The target was large ribosomal subunit protein uL30 from Staphylothermus marinus.

Target sequence: MPDLYAIIRIRGRLDVPPDVDYTLKLLRLHKKFHMVIYPSNQPGLKGMLQKAKDWITWGEINYETLVELLRKRGRTLGNKPLTDEFVDKYLSKYGIYGGIQGLAKALLEGKIKLHKLEVIKPVFRLHPPRGGFKRSTKRPFNDGGELGYRGKSINELIKRML

Starting nanobody, numbered sequentially along the chain rather than by an antibody scheme: QVQLVESGGGLVQPGGSLRLSCVASGFTFSSAYGVFMGWFRQAPGKEREGLSRILLEDPDLTSYSDSVKGRFTISRDNAKNTVYLQMNSLKPEDTAVYYCARRDTIIRDDEGWNYWGQGTQVTVSS

Folding the sequences together gives this model.
Amino acid sequence: MPDLYAIIRIRGRLDVPPDVDYTLKLLRLHKKFHMVIYPSNQPGLKGMLQKAKDWITWGEINYETLVELLRKRGRTLGNKPLTDEFVDKYLSKYGIYGGIQGLAKALLEGKIKLHKLEVIKPVFRLHPPRGGFKRSTKRPFNDGGELGYRGKSINELIKRML
Amino acid sequence: QVQLVESGGGLVQPGGSLRLSCVASGFTFSSAYGVFMGWFRQAPGKEREGLSRILLEDPDLTSYSDSVKGRFTISRDNAKNTVYLQMNSLKPEDTAVYYCARRDTIIRDDEGWNYWGQGTQVTVSS
């Protein structure tokens, strides 16, 4: 079963090369502090992550973080806060039960892909991280910075941005 | 059998407005659950572009592409079995054939939308 990647844009529009800007657009990451979720095996994703690596950070989101994300930042297509009642109303007929917790479980189990679930907005607008970034936003995570792949450390960052 | 017929296209000056209509037959909007209607366009030599969609059972559930957000509005009228696209502040770049489409599920698959209209031409003069 593939991991579920959370992908956050952490650098803005200044001096973005055209091919990177196109890649960020394909990822639906139009603004700083927007976040998307894709299965790690999504076709083309690995290449897009490498192309845009100097503007984004990503890693494997866990169940606890995903539930919190959906509750605090999840929005319906109508731009209302996501609720257990909304999930049950529209998704139970597709086998997704138990509100937001059931949705999070279904996403992690690969039963549904968030970007294909068309009654929920596929992009999360996150708050700037509380306490700011601890390291450089111009260096990779594995070299004293905040960019690129950060593995399970993405969960700590997401929680500071809810 | 489901049929979708677009109308309301034509020639308009930049900055102008048009209202497209899509009359549906073969099903009733008020009985359609889990069904999206949407608007698309295709300019010569370009790929078809999704513009907007609306869930028939809840017309507040709408979305728009960035290229038209704030300028175009999708709506529907159950009594007339019709979906509309109100297009304001039109630009020469909006010149295209506009299509109405229906999707039978809220979970998008790779096969796309199930039913399509024949299209209506919109031309924004430069």
């Amino acid at each position: 079963m593939p991991d579920l990647y959370a992908i956050i844009r952490i650098r803005g529009r200044l001096d973005v090369p055209p091919d990177v800007d196109y890649t960020l657009k394909l990822l639906r990451l139009h603004k700083k502090f927007h976040m998307v979720i894709y299965p790690s095996n999504q076709p083309g994703l690995k290449g897009m992550l490498q192309k845009a690596k100097d503007w984004i950070t990503w890693g494997e989101i866990n169940y606890e973080t995903l539930v919190e994300l959906l509750r605090k930042r999840g929005r319906t297509l109508g731009n209302k806060p996501l609720t257990d009642e909304f999930v049950d109303k529209y998704l139970s007929k597709y086998g997704i039960y138990g509100g937001i917790q059931g949705l999070a479980k279904a996403l992690l189990e690969g039963k549904i892909k968030l970007h294909k679930l068309e009654v929920i907005k596929p992009v999360f607008r996150l708050h700037p991280p509380r306490g700011g970034f601890k390291r450089s936003t111009k260096r990779p995570f594995n070299d004293g910075g905040e960019l690129g792949y950060r593995g399970k450390s993405i969960n700590e960052l997401i929680k500071r941005m809810l | 059998q489901v049929q979708l017929v677009e109308s309301g296209g034509g020639l308009v000056q930049p900055g102008g407005s048009l209202r497209l209509s899509c009359v549906a037959s073969g099903f009733t909007f008020s009985s359609a659950y889990g069904v999206f209607m949407g608007w698309f366009r295709q300019a010569p030599g370009k790929e078809r572009e999704g513009l907007s969609r609306i869930l028939l059972e809840d017309p507040d559930l709408t979305s728009y592409s960035d290229s038209v957000k704030g300028r175009f509005t999708i709506s529907r009228d159950n009594a007339k079995n019709t979906v509309y696209l109100q297009m304001n502040s039109l630009k020469p770049e909006d010149t295209a054939v506009y299509y109405c489409a229906r999707r039978d599920t809220i979970i998008r698959d790779d096969e796309g939308w199930n039913y399509w209209g024949q299209g209506t031409q919109v031309t924004v003069s430069s």

All structures and binding outcomes described here were predicted by a model, not measured.

## Candidate 1

Compared with the starting design, the binder carrying p.Ala32Ser + p.Asp104Glu + p.Arg108Ser + p.Gly112Ser showed a large loss of predicted affinity. Of the edited residues, only Arg108 in CDR3 had steadily engaged the target, hydrogen bonding to the backbone of His115 and Lys116 and forming a salt bridge with Glu118. Its loss was a plausible cause, but the edits came together and the candidate could not be placed reliably.

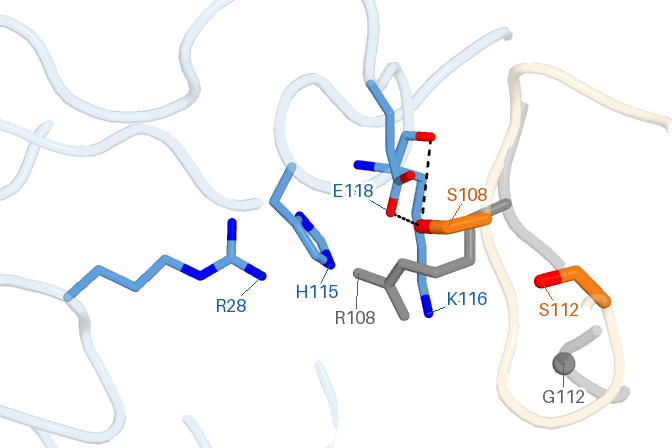
Edits p.Arg108Ser + p.Gly112Ser near target His115, Lys116 and Glu118, with old side chains gray, new ones orange and target residues blue. Dashes in these pictures mark polar contacts in a single prediction; the text follows the consensus of the predictions, so the two can differ.

## Candidate 2

Under p.Ala32Arg + p.Gly34Leu + p.Leu56Ile + p.Arg108Ser, predicted binding was about the same, and the starting design stayed. Binder Ser108 lost the salt bridge to target Glu118 but kept the backbone hydrogen bond with Lys116, which needs no particular side chain. In CDR1, Leu34 gained packing against target Tyr90, perhaps compensating.

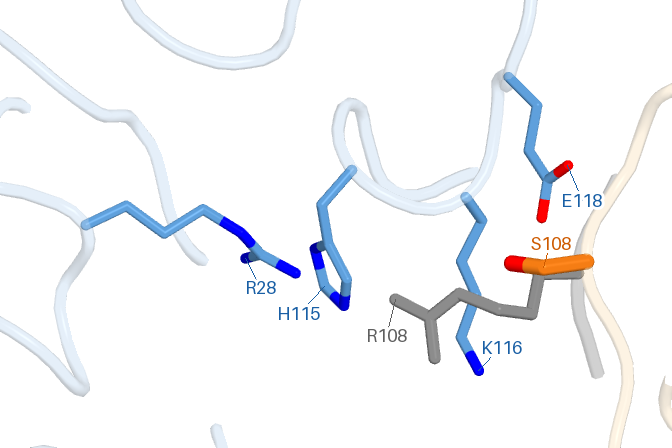
Edit p.Arg108Ser beside target Arg28, His115, Lys116 and Glu118.

## Candidate 3

When p.Glu57Ile was introduced into the running best, predicted binding was greatly weakened. Glu57 in CDR2 had rested against Tyr90 on a target helix, and without it no dependable pose emerged. A branched, nonpolar side chain may have suited this loop position poorly.

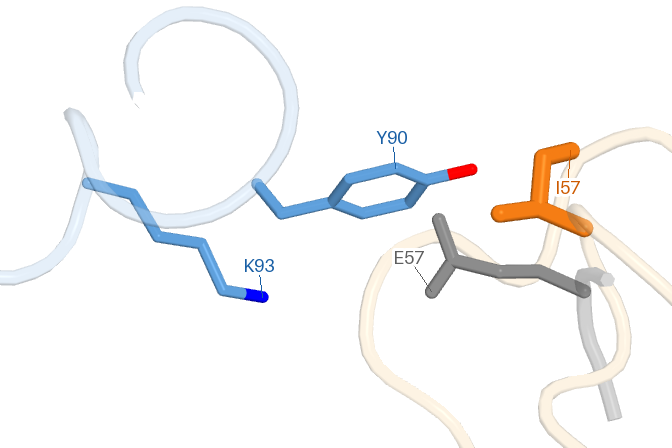
Edit p.Glu57Ile with target Tyr90 and Lys93.

## Candidate 4

Relative to the running best, p.Asp58Val + p.Ile106Tyr brought a steep drop in predicted affinity. Valine could not supply the hydrogen bond from binder Asp58 to target Tyr90. Ile106 in CDR3 had nestled among target Tyr90, Tyr94 and Val119, where tyrosine may have been too bulky. The new pose was uncertain, and either edit could have been responsible.

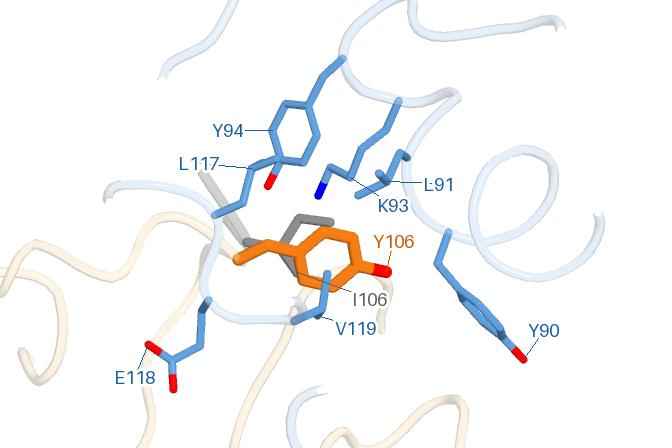
Edit p.Ile106Tyr among target Tyr90, Tyr94, Glu118 and Val119.

## Candidate 5

Under p.Leu56Val + p.Arg108Ser, modelled binding was far worse, with no reliable placement. Binder Leu56 had made no lasting contact, while serine removed the charge that paired with target Glu118. Candidate 2 had tolerated the same serine, so its cost apparently depended on the accompanying edits.

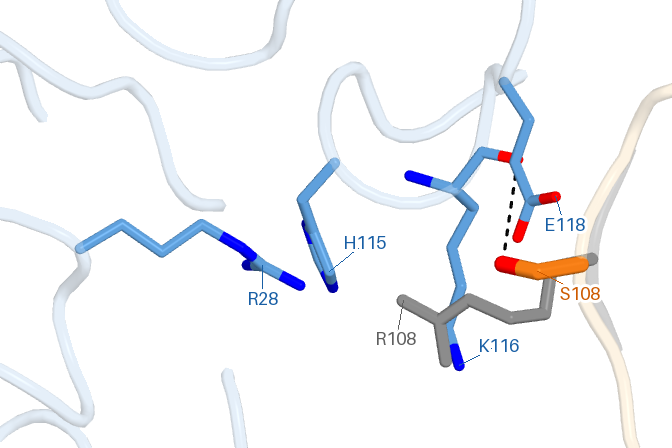
Edit p.Arg108Ser near target Arg28, His115, Lys116 and Glu118.

## Candidate 6

Introducing p.Thr105Met + p.Asp110Tyr sharply weakened predicted binding. In CDR3, Thr105 had only grazed target Tyr94, whereas Asp110 had formed a salt bridge with target Lys116. That bridge also vanished in candidate 2 without a net penalty, so added bulk may have mattered, though the pose was too uncertain to tell.

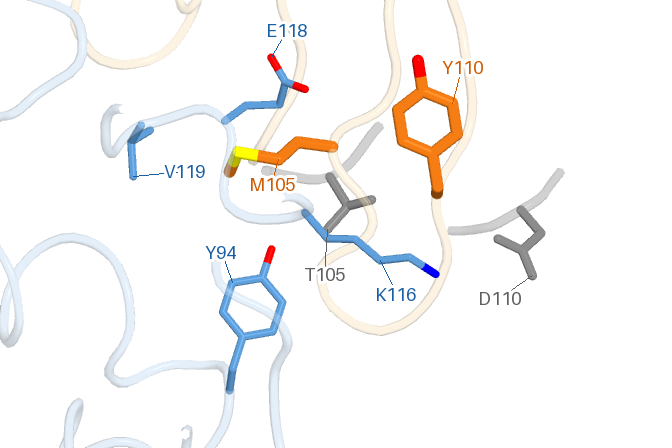
Edits p.Thr105Met + p.Asp110Tyr with target Tyr94 and Lys116.

## Candidate 7

The binder carrying p.Thr105Trp + p.Arg108Glu showed much lower predicted affinity than the running best and found no convincing pose. Reversing the charge at binder position 108 probably turned attraction to target Glu118 into repulsion. The large tryptophan could also have disturbed CDR3.

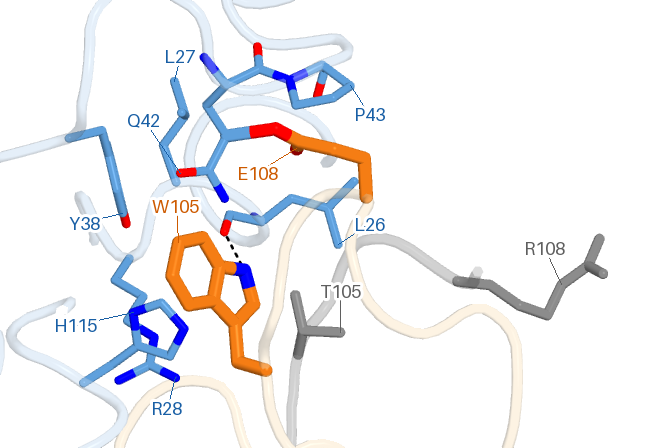
Edits p.Thr105Trp + p.Arg108Glu, with the old binder laid onto the new pose, near target Leu27, Arg28, Tyr38 and His115.

## Candidate 8

Under p.Leu55Met, predicted binding was worse. The CDR2 methionine still lay against target Tyr90, but binder Glu57 and Asp58 lost their contacts with that ring, and binder Ile107 left target Ile112. A new salt bridge from binder Asp60 to target Lys80 did not make up the difference. Leucine may have supported the loop better than flexible methionine.

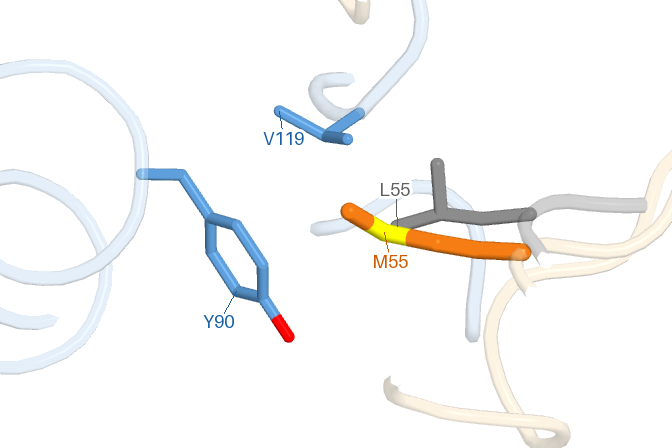
Edit p.Leu55Met beside target Tyr90 and Val119.

## Candidate 9

When p.Thr62Glu + p.Ile107Gln entered the running best, predicted binding fell heavily and the pose became uncertain. Binder Thr62 had merely brushed target Leu77, but Ile107 in CDR3 had packed against target Tyr94 and Ile112. Polar glutamine plausibly suited that hydrophobic surface less well, although neither edit was tried alone.

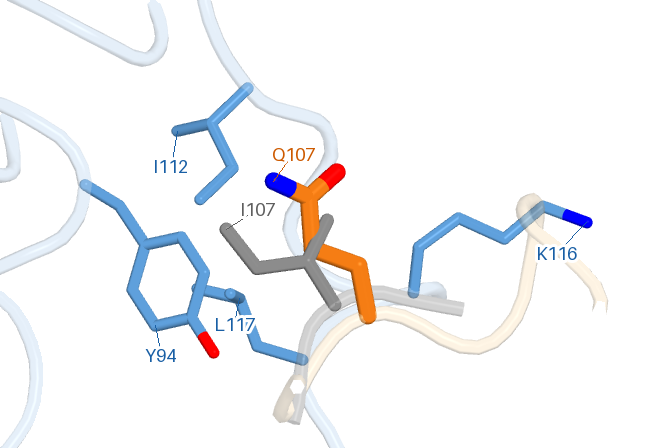
Edit p.Ile107Gln with target Tyr94, Ile112 and Leu117.

## Candidate 10

Against the running best, p.Asp58Asn + p.Asp60Glu + p.Arg103Lys + p.Gly112Leu gave essentially no change in predicted affinity and was not kept. The conservative swaps preserved their chemistry: binder Asn58 still hydrogen bonded to target Tyr90, and binder Lys103 still paired with target Glu118. Nearby, binder Ile106 gained a backbone hydrogen bond to target Tyr94 while some hydrophobic packing disappeared.

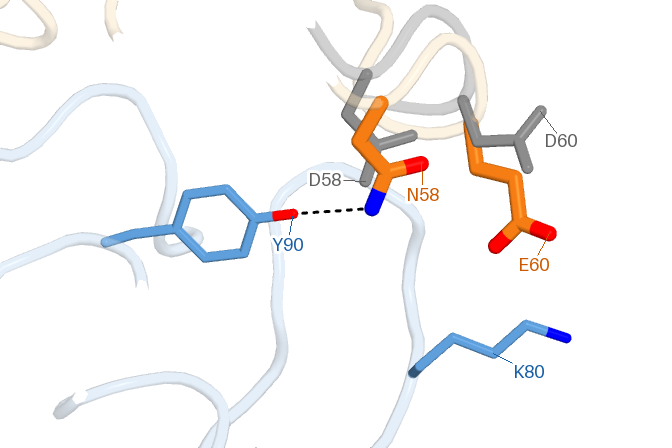
Edits p.Asp58Asn + p.Asp60Glu near target Lys80 and Tyr90.

## Candidate 11

Under p.Glu111Ser, modelled binding was essentially unaffected, and the starting design remained the running best. Neither side chain at this CDR3 position held a steady contact with the target, which likely explained why the charge was dispensable.

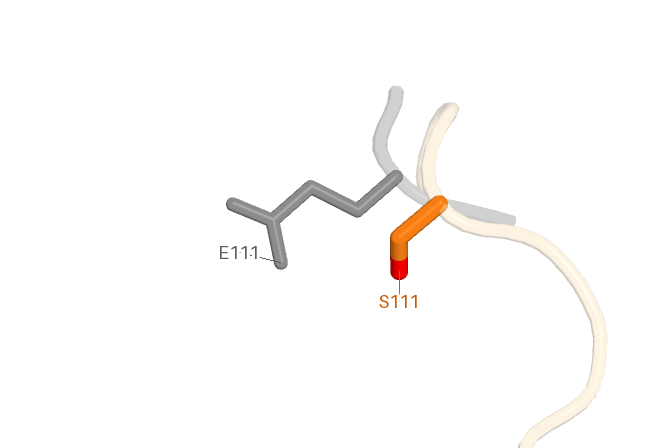
Edit p.Glu111Ser, with no target residue near enough to draw.

## Candidate 12

Introducing p.Gly34Met + p.Asp60Glu improved predicted binding, making this the running best. Glycine in CDR1 had scarcely reached the target, but Met34 lay across target Tyr90, Lys93 and Tyr94. The longer Glu60 in CDR2 formed a salt bridge with target Lys80. Together these gains seemed to outweigh the lost hydrogen bond from binder Asp58 to target Tyr90.

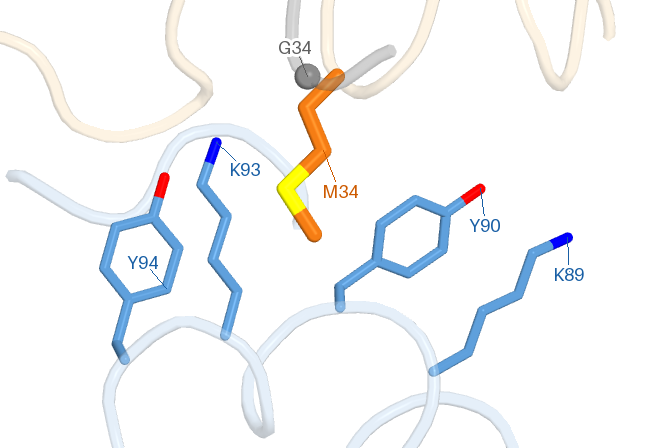
Edit p.Gly34Met among target Tyr90, Lys93 and Tyr94.

## Candidate 13

Compared with the new running best, the binder carrying p.Ala32Lys + p.Met34Asn + p.Glu60Asp + p.Gly112Ser lost predicted affinity. Binder Asp60 kept the bridge to target Lys80, but the shorter, polar Asn34 only skimmed the surface that methionine had covered. This suggested that packing at position 34 mattered, without isolating it.

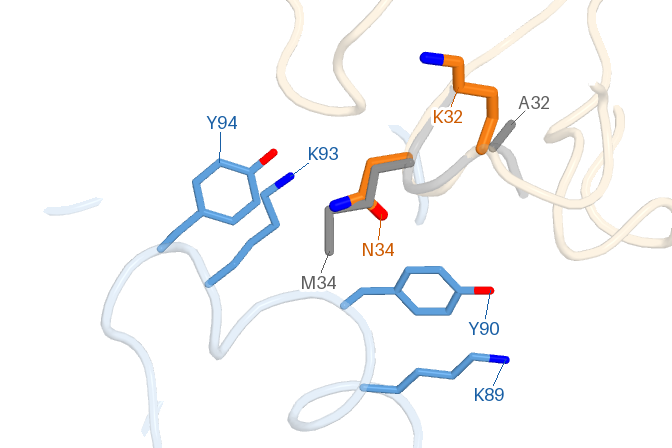
Edits p.Ala32Lys + p.Met34Asn near target Tyr90, Lys93 and Tyr94.

## Candidate 14

Under p.Tyr33Val, predicted binding was slightly better, and the edit was kept. Tyr33 in CDR1 had leaned on target Lys93, while valine made no steady contact. The contacts did not explain the small gain.

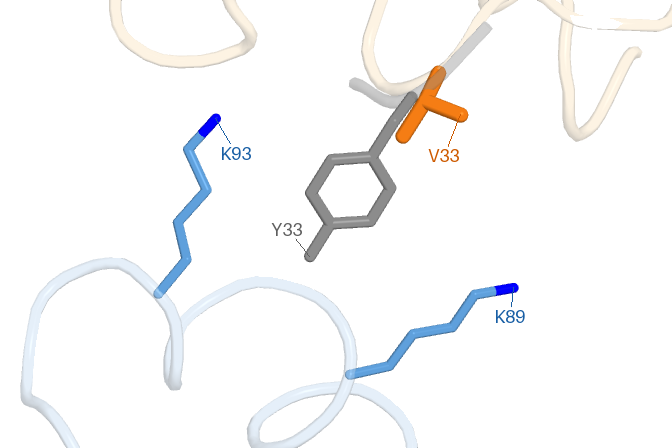
Edit p.Tyr33Val beside target Lys89 and Lys93.

## Candidate 15

When p.Val33Thr + p.Asp58Asn + p.Gly112Leu + p.Trp113Phe was added, predicted binding improved, and all four edits were carried forward. None of these residues did more than graze the target. Elsewhere, binder Leu61 regained packing against target Val119, and binder Met34 lost it against target Lys93. An indirect effect on loop shape was possible, but the cause remained unclear.

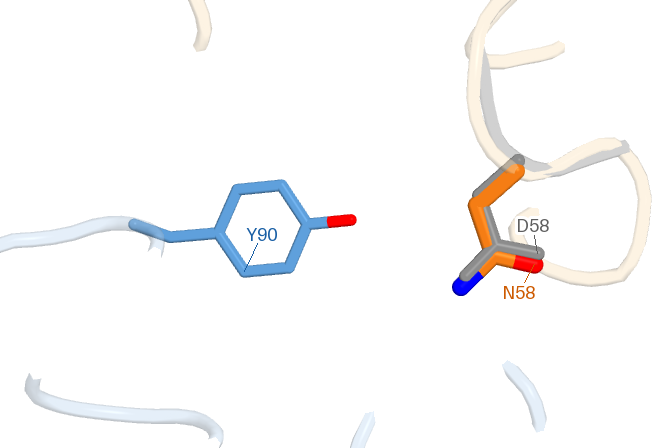
Edit p.Asp58Asn with target Tyr90.

## Candidate 16

The binder carrying p.Thr28Ser + p.Arg103Lys gained predicted affinity over the running best and replaced it. Ser28 in CDR1 made no steady contact, and Lys103 in CDR3 kept the salt bridge to target Glu118. Binder Arg108 traded its own bridge with that glutamate for a hydrogen bond to its backbone, while binder Asn58 and Leu61 engaged target Tyr90. Lys103 had brought no net gain in candidate 10, so any benefit from it probably depended on context.

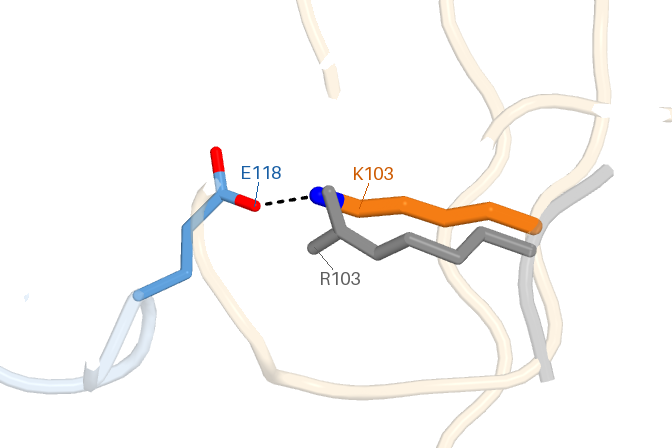
Edit p.Arg103Lys beside target Glu118.

## Candidate 17

Under p.Asn58Trp + p.Ile107Phe, predicted binding was far worse, and neither edit was kept. Binder Asn58 had hydrogen bonded to target Tyr90, and binder Ile107 had rested on target Tyr94. Large aromatic rings may have crowded these sites, though there was no trustworthy pose to confirm it.

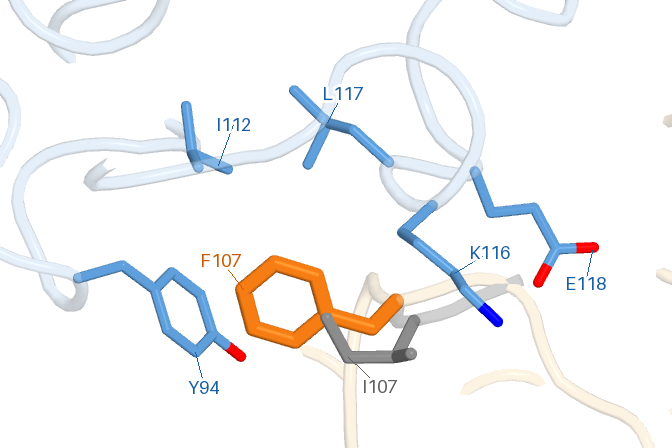
Edit p.Ile107Phe near target Tyr94, Ile112 and Leu117.

## The resulting design

Candidate 16 was the overall best, with far better predicted binding than the start. Relative to that start, it carried p.Thr28Ser + p.Tyr33Thr + p.Gly34Met + p.Asp58Asn + p.Asp60Glu + p.Arg103Lys + p.Gly112Leu + p.Trp113Phe.

Final sequence: QVQLVESGGGLVQPGGSLRLSCVASGFSFSSATMVFMGWFRQAPGKEREGLSRILLENPELTSYSDSVKGRFTISRDNAKNTVYLQMNSLKPEDTAVYYCARKDTIIRDDELFNYWGQGTQVTVSS

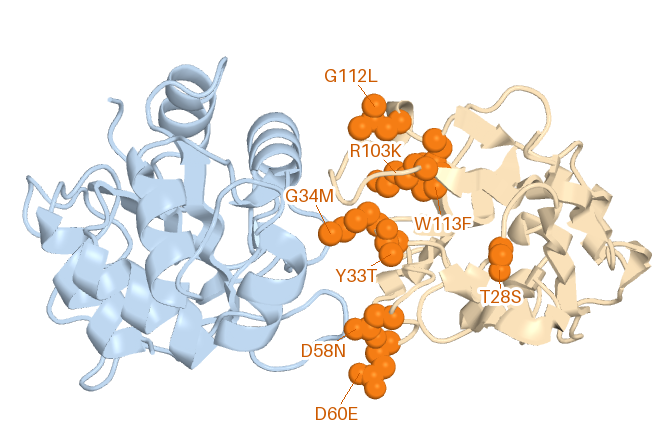
The final complex, with the target pale blue, the binder pale orange and side chains that differ from the start as orange spheres.

## What this target wanted

The predictions favored hydrophobic cover over the target's Leu77, Phe86, Tyr90, Tyr94 and Val119. Binder Met34 and Leu55 lay on Tyr90, and binder Phe36 and Leu61 spanned Leu77 and Val119, with Leu61 also reaching Phe86. Ile106 and Ile107 in CDR3 covered target Tyr94.

Around that patch, they favored complementary polar groups: positive side chains at binder positions 53 and 103 for target Glu118, an acid at 60 for target Lys80, and Glu57 plus a small hydrogen-bonding residue at 58 beside target Tyr90. Binder Arg108 hydrogen bonded along the target backbone between His115 and Ile120, and its replacement was tolerated in only one combination.

The clearest things to avoid were isoleucine at binder position 57 and methionine at 55, each tried alone. Less certainly, because the edits came in groups, the predictions disfavored a short polar residue at 34, valine or tryptophan at 58, bulky replacements at 105 to 107 or 110, glutamine at 107 and a negative charge at 108.